Q: The target is ribonuclease VapC from Verrucomicrobiota, and the binder is a nanobody (VHH). VapC proteins are typically the toxin half of bacterial toxin–antitoxin pairs.
Target sequence: MILDTCALLWLPSGDPRLTPQARERLAAERTVSFCAISAFEIALKVRDRKLELPLPPARWVRAMVDHYGLTEIPLDAELCAAAAALPPYHRDPADRFIIAAAQRLRLPVVTVDQRFAAYGVELVH
Starting binder sequence: QVQLQESGGGLVQAGGSLRLSCAASGRTSSINAMGWFRQAPGKEREFVAAIFVKTGISYDADSVKGRFAISRDNAKNTVYLQMNSLKPEDTAVYYCAAKTSSLLRLAVEDFDYWGQGTQVTVSS

Backbone model:
């Protein structure tokens, strides 16, 4: 199961936008992953003062990995090329990397964004 | 509608330890995070540590990292601050605070409810 950037941000505060059902499914999973592009998106939002965190972004992501036992999905050239080649149903560059990772690994995505489904990705919400 | 009661402050020698407690009462189900701030004479109130009560993830200031540990007992609606290896610069009034917002920021202005404070004095 792959967390999108919003789901990753909603985890630590118990934010109700990540539903109890989604949280139960996450707790039942052997492996919960996030794409490395989410760390980039978070760092940009903090730099641009669109997001405030209790730690610098790299340290915040590391704390999340340690607390939840998350697996990071790295960006490689094949993944980047696949993200760029996606049909233009969803234009957000960060989300396109997450979609491409979910397709390659055949994993569902924890997201409230229904546009992910247009790419044949199972949604958890 | 949330009341906070601190306890555990006092006088201690440098290198010593104290444990602060903060019990919440009232509408405690609305609390998203609880934490500790401190204010030394002539200084602004500064963040020490906080914990998100639903998940247990916690954060601490660099000045106390490795020496202080925040923890929770949700059954008692209480958070604790274990303060070890105390230094004279830790001398301050320690305030318990609670926040209802799910935002991740932990600045003074994000906390809605405050305790009366408890004095911690570290002698050399």
What stands out at the site on the target?

A: W60, a broad aromatic side chain on a target helix. Beside it are the charged R59 and a loop running from P12 to P16, with a second loop, E52 to L55, close by. In the starting model, the binder's Y59 and L104 both lie against W60, while its CDR2 also covers P12. Numbers run sequentially along each chain. Everything said here about structure or binding comes from computation; nothing has been measured, and whether any of these designs really binds is unknown.

Q: Take the binder's T55, in CDR2. Is T55L predicted to raise, lower or preserve binding to the target?

A: It is predicted to lower it, by a large margin. In the starting design, T55's side chain hydrogen-bonds to the backbone of target P12 and rests against that proline. With L55, the model finds no placement it can trust. A likely reason is that leucine cannot make a hydrogen bond through its side chain. The starting design remains the best design so far.

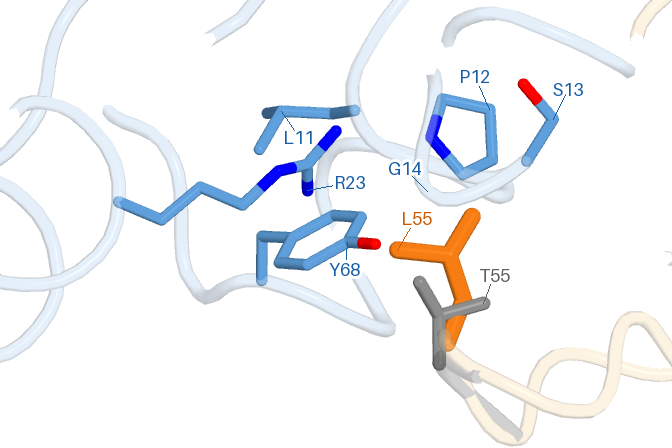
Close-up of T55L laid onto the earlier design's pose, with the old side chain gray, the new one orange and target residues including P12, S13 and R23 blue. The close-ups each come from a single predicted structure, whose polar contacts are dashed; the description keeps to bonds found in a majority of the models.

Q: Should K54Y+T55F+S102R, two edits in CDR2 and one in CDR3, be considered a gain-of-binding candidate?

A: No, it is predicted to lose binding, and heavily. Before the edits, K54 lies against target G14, T55 holds P12 as described, and S102 bonds through its backbone to S13 and also hydrogen-bonds to D15. None of the three replacements gets a dependable position in the model. Phenylalanine at 55 has no hydrogen-bonding side chain, which may contribute, but the three edits cannot be separated. The best design so far is unchanged.

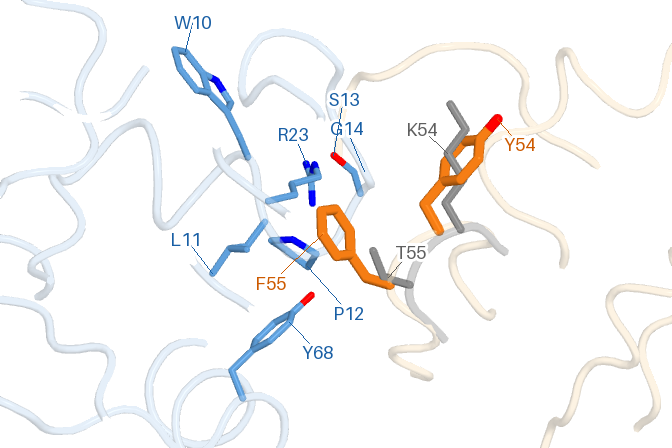
Close-up of K54Y and T55F laid onto the earlier design's pose, with target residues including P12, G14 and R23.

Q: Does L104F, in CDR3, tend to improve or spoil predicted binding to the target?

A: It tends to spoil it, severely, according to the prediction. L104 sits among target residues P12, L53 and W60, a largely greasy patch. F104 is also greasy, yet the model cannot settle on a pose for it. The larger ring may simply be too bulky for the space leucine fills. L104 therefore stays in the best design so far.

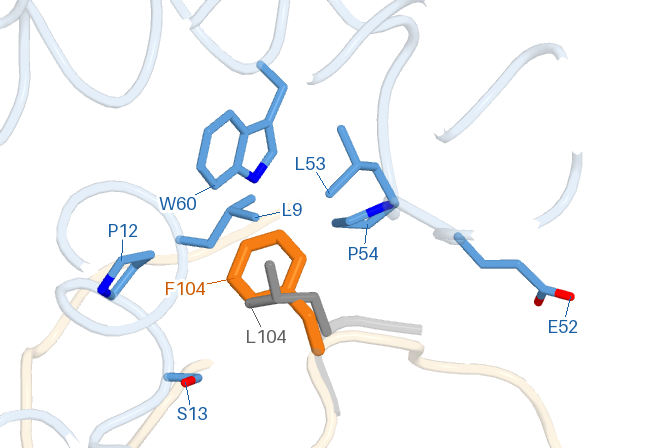
Close-up of L104F with target residues including P12, L53 and W60.

Q: Is F52L, in CDR2, predicted to raise, lower or preserve binding?

A: To lower it, by a wide margin. F52 covers target P12 and S13 in the best design so far. L52 keeps the greasy character but loses the aromatic ring, and its modelled position is unreliable. The inference is that an aromatic ring suits this proline-bearing loop better than a branched aliphatic chain. F52 is kept.

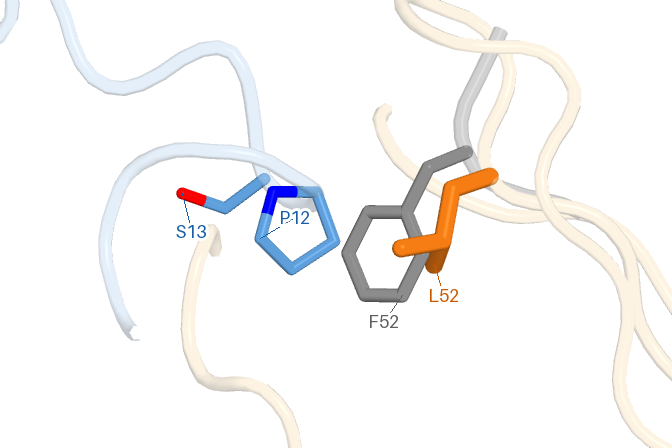
Close-up of F52L with target residues P12 and S13.

Q: Should F52Y+T55W+S102L be considered a gain-of-binding candidate?

A: No, the prediction is a large loss of binding. The edits replace F52, which covers P12 and S13; T55, whose side chain bonds to the backbone of P12; and S102, which bonds to S13 and D15. No trustworthy arrangement emerges for Y52, W55 or L102. L102 gives up a polar side chain beside the acidic D15, a plausible part of the cost, though the candidate cannot say which edit matters most. None is carried forward.

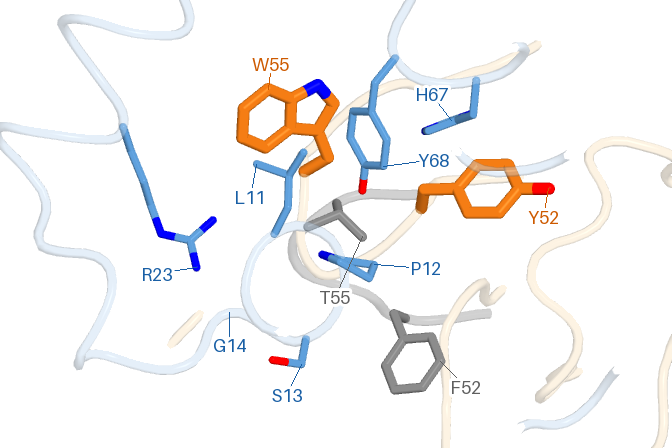
Close-up of F52Y and T55W with target residues including P12, S13, R23 and H67.

Q: Does K54L+I57M+L103D, two edits in CDR2 and one in CDR3, tend to improve or spoil predicted binding?

A: It tends to improve it, and the predicted gain is large. K54 touched only target G14; L54 touches G14 and R23. I57 lay against P12 and H67; M57 keeps both and adds A63 and M64. L103 had no lasting contact, and D103 merely grazes S13. Swapping lysine for leucine also removes a positive charge near the positive R23, which may help. The three edits were made together, so the credit is shared. All are carried forward, giving a new best design so far.

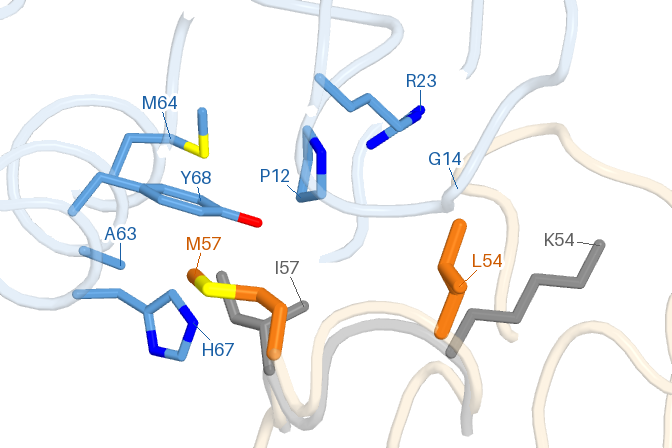
Close-up of K54L and I57M with target residues including P12, G14, R23, M64 and H67.

Q: On that design, is N32S+F52I+L104F predicted to raise, lower or preserve binding?

A: To lower it, by a large margin. N32, in CDR1, hydrogen-bonds through its side chain to the backbone of target S13; S32 has no lasting contact. I52 keeps S13 but drops P12. F104 holds the neighbors L104 had, P12, S13, L53 and W60, and gains L9. Elsewhere, L54 loses R23, Y59 loses its hydrogen bond to W60, and S102 loses its hydrogen bond to D15. Serine's shorter side chain may not reach S13, but the edits' shares cannot be told apart. The best design so far stands.

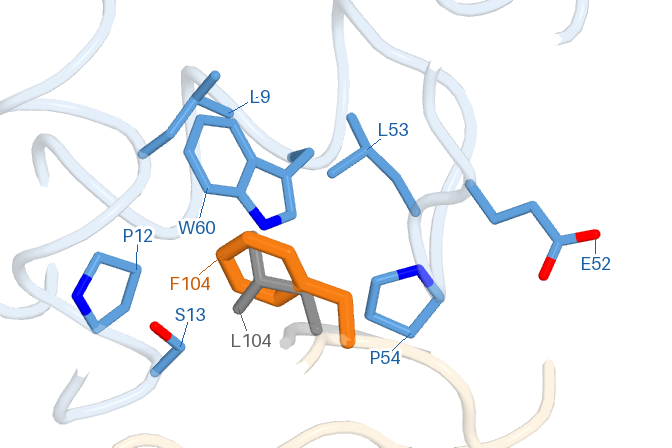
Close-up of L104F with target residues including L9, P12, L53 and W60.

Q: Should F52Y, made alone on the best design so far, be considered a gain-of-binding candidate?

A: Yes, it is predicted to gain binding, and plainly so. Y52 lies against the same target residues as F52, P12 and S13. S102's contacts with D15 disappear, so the listed contacts do not explain the improvement. One possibility is that tyrosine keeps the aromatic ring while its hydroxyl is comfortable near a polar loop. Y52 is carried forward, joining L54, M57 and D103 in the best design so far.

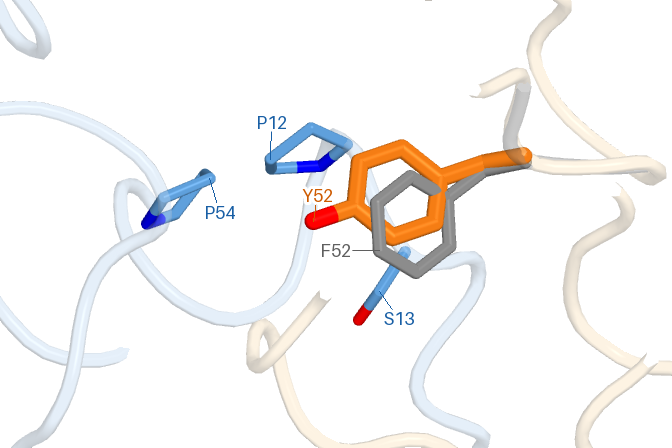
Close-up of F52Y with target residues P12, S13 and P54.

Q: Does L104F, now made alone on this design, tend to improve or spoil predicted binding?

A: It tends to spoil it, and the predicted drop is large. L104 now touches target L9 as well as P12, L53 and W60. For F104 the model again offers no position worth trusting. The same inference applies as on the starting design: a ring is probably too big where leucine fits. L104 is retained.

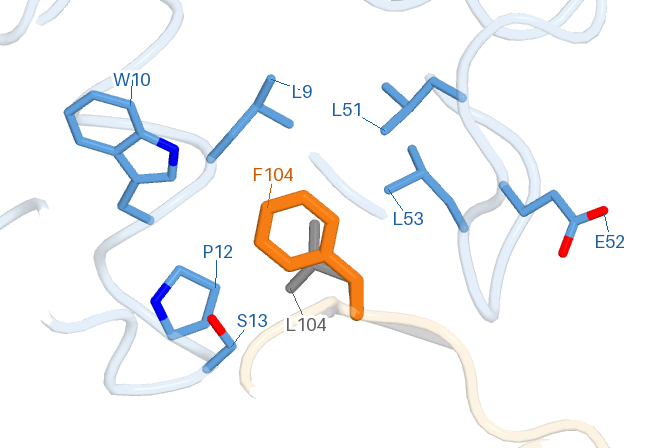
Close-up of L104F with target residues including L9, P12, L53 and E52.

Q: Is Y59F+L104V+L106K, one edit in CDR2 and two in CDR3, predicted to raise, lower or preserve binding?

A: To lower it, severely. Y59 lies against target P54, L55 and W60 and hydrogen-bonds to W60; F59 keeps only P54 and L55. V104 touches L9 and L51 but leaves P12, L53 and W60. L106 rested on P54, and K106 finds no lasting partner. The whole pose shifts: the binder's F47 now meets P54, while L54 loses R23 and R105 loses E52. Valine's smaller size may leave the patch underfilled, but no single edit can be blamed. The best design so far is unchanged.

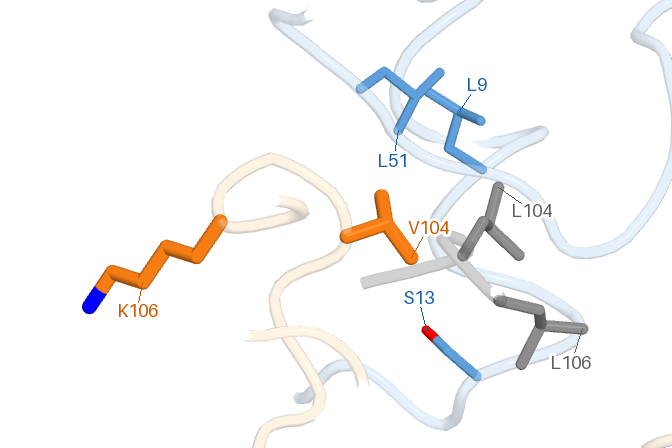
Close-up of L104V and L106K, with the old binder laid onto the new pose and target residues L9, S13 and L51.

Q: Should L54F, in CDR2, be considered a gain-of-binding candidate?

A: No, it is predicted to lose binding, by a large margin. F54 touches the same target residues as L54, G14 and R23. What goes missing is elsewhere: N32's side-chain hydrogen bond to the backbone of S13. The bulkier ring may disturb the fit nearby, though the contacts account for the size of the loss only in part. L54 stays.

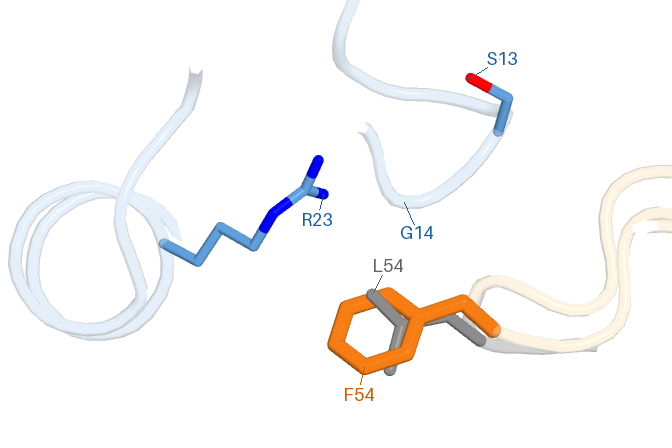
Close-up of L54F with target residues S13, G14 and R23.

Q: Does Y52H+L104F+L106M tend to improve or spoil predicted binding?

A: It tends to spoil it, and badly. Y52 covers target P12 and S13, L104 sits among L9, P12, L53 and W60, and L106 rests on P54. All three replacements are left without a credible position. F104 brings the same extra bulk as before, which may be one cause; what H52 and M106 do by themselves is not shown. The best design so far carries on as it was.

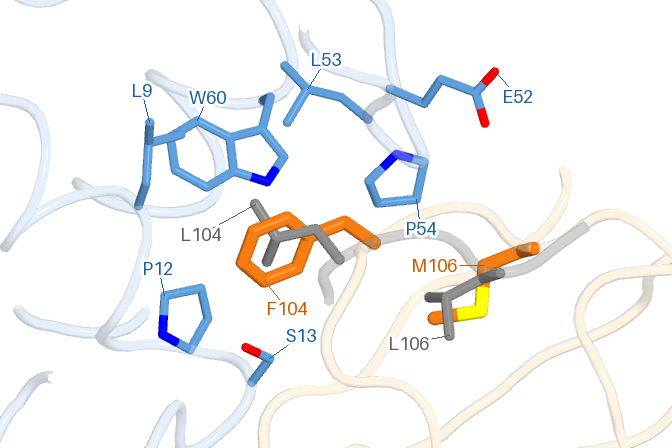
Close-up of L104F and L106M laid onto the earlier design's pose, with target residues including L9, P12, P54 and W60.

Q: Is Y52F+M57F+L104A predicted to raise, lower or preserve binding?

A: To lower it, by a wide margin. F52 still covers target P12 and S13. F57 keeps M57's contacts with P12, A63, M64 and H67 and adds Y68. The big change is at 104, where alanine only brushes S13 and P54 and loses L9, P12, L53 and W60. So small a side chain probably leaves the greasy patch empty, although the edits were not tested separately here. None is carried forward.

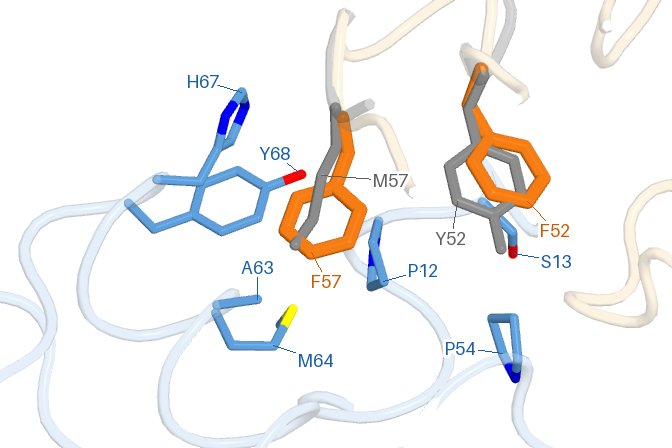
Close-up of Y52F and M57F with target residues including P12, S13, M64, H67 and Y68.

Q: Should G56W, in CDR2, be considered a gain-of-binding candidate?

A: No, the prediction is a large loss of binding. G56 only skims target H67, and the model gives W56 no dependable placement. Replacing the smallest residue with the largest may ask for more room than there is here. The best design so far keeps G56.

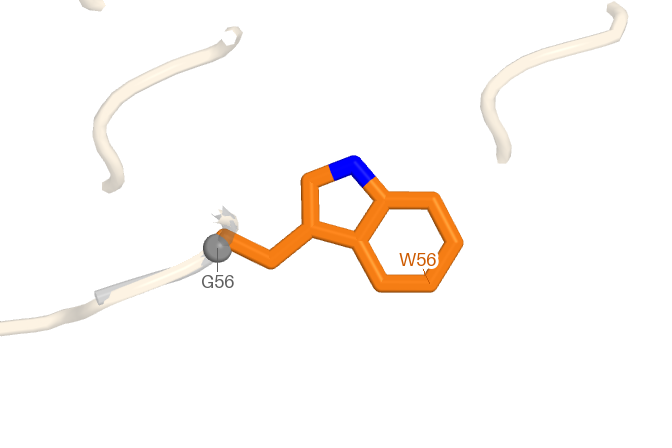
Close-up of G56W laid onto the earlier design's pose, with no target residue near enough to be drawn.

Q: Does Y52K tend to improve or spoil predicted binding?

A: It tends to spoil it, by a large margin. Y52 covers target P12 and S13; K52 has no pose the model can stand behind. Lysine swaps an aromatic ring for a flexible charged chain, which likely suits the proline poorly. Y52 stays in the best design so far.

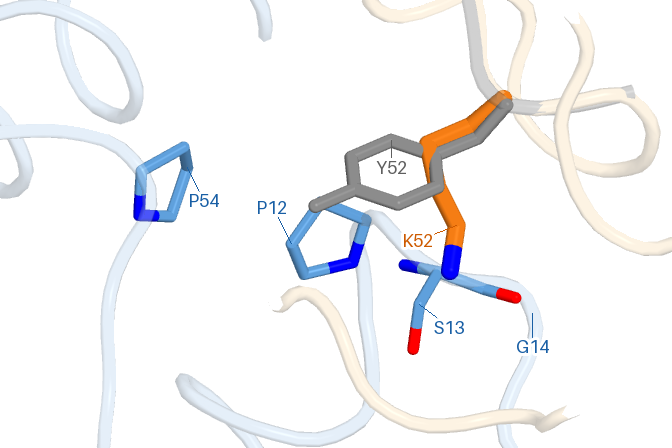
Close-up of Y52K laid onto the earlier design's pose, with target residues P12, S13, G14 and P54.

Q: Is R105S, in CDR3, predicted to raise, lower or preserve binding?

A: To preserve it, more or less. R105 lies against target E52, and S105 hydrogen-bonds to that same residue. L54 loses its contact with R23, yet the predicted effect is about neutral. One polar contact with E52 may stand in for the other. With no clear gain, the edit is not carried forward, and R105 remains.

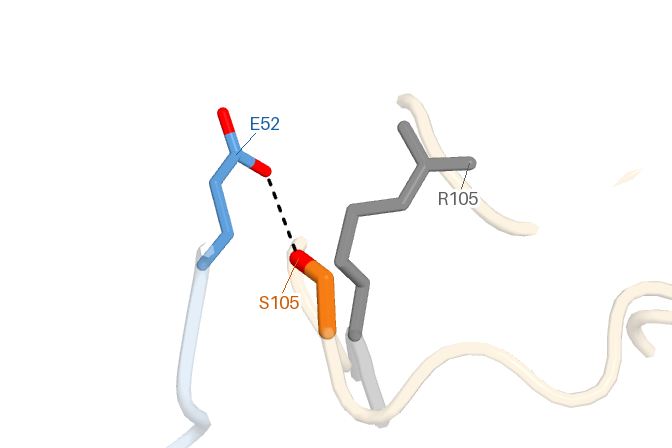
Close-up of R105S with target residue E52.

Q: Should D103A+L104I+L106F, all in CDR3, be considered a gain-of-binding candidate?

A: No, it is predicted to lose binding heavily. A103 grazes target S13 much as D103 did. I104 keeps L9, L53 and W60 but loses P12. F106 still rests on P54, and S102 regains contact with D15. Isoleucine's different branching may fit the patch less well, but the contacts change little for so large a drop, and the edits came together. The best design so far is unchanged.

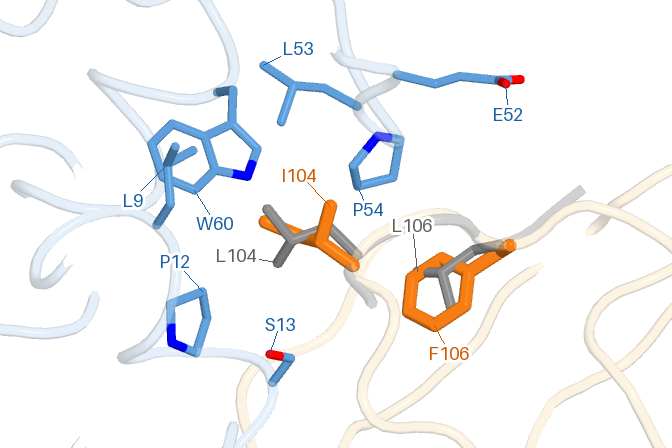
Close-up of L104I and L106F with target residues including L9, P12, L53, P54 and W60.

Q: Does Y59L, in CDR2, tend to improve or spoil predicted binding?

A: It tends to spoil it, plainly though less drastically than many of the other edits. L59 still lies against target P54 and L55, but both the packing against W60 and the hydrogen bond to it are gone. Leucine has neither an aromatic ring nor a hydroxyl to offer that tryptophan, a likely reason for the loss. Y59 is kept.

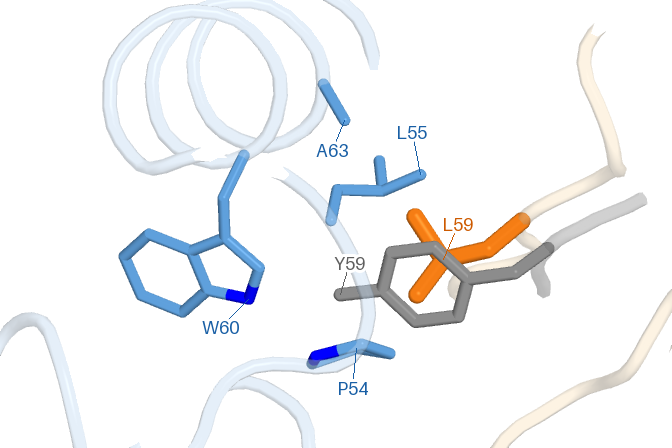
Close-up of Y59L with target residues P54, L55, W60 and A63.

Q: Which design ends up best?

A: The one carrying F52Y, K54L, I57M and L103D, which is predicted to be far better than the starting design.
Final binder sequence: QVQLQESGGGLVQAGGSLRLSCAASGRTSSINAMGWFRQAPGKEREFVAAIYVLTGMSYDADSVKGRFAISRDNAKNTVYLQMNSLKPEDTAVYYCAAKTSSDLRLAVEDFDYWGQGTQVTVSS

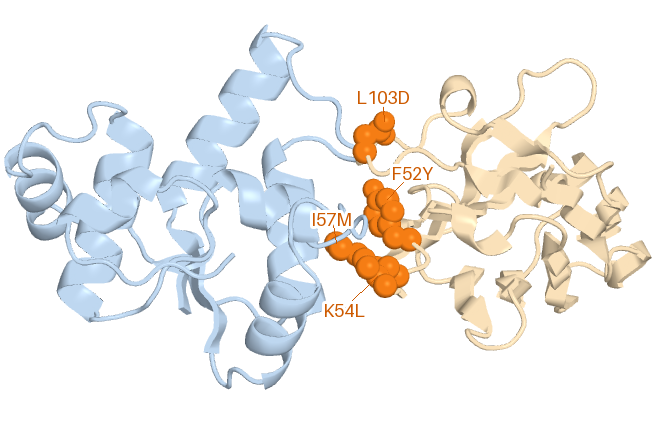
The whole final complex, with the target pale blue, the binder pale orange and the side chains that differ from the start shown as orange spheres.

Q: What, then, does this target want from a binder?

A: The predictions favor a snug, mostly greasy surface with a few well-placed polar contacts. At 104, they favor leucine against target L9, P12, L53 and W60: phenylalanine fails even alone, and candidates containing valine, alanine or isoleucine fail too, though always alongside other edits. At 52, an aromatic ring over P12 and S13 is favored, tyrosine above phenylalanine; leucine and lysine each fail alone.

At 55, threonine's small side chain, able to bond to the backbone of P12, is worth keeping, since leucine alone is costly. At 59, tyrosine serves W60 through both its ring and a hydrogen bond. At 54, leucine is favored beside G14 and R23, and phenylalanine is not; at 57, methionine reaches more of the helix around M64. Leucine 54 and methionine 57 arrived together with D103, so their separate worth is unsettled. Position 56 is best left as glycine.

Position 105 is more forgiving: arginine and serine both find E52. N32's bond to S13 and L106's contact with P54 look worth preserving, but those positions changed only in company. D62 forms a salt bridge with target R59 and was never varied, so its importance is untested. Above all, the predictions advise against adding bulk at 54, 56 or 104, and against giving up the aromatic ring at 52 or 59.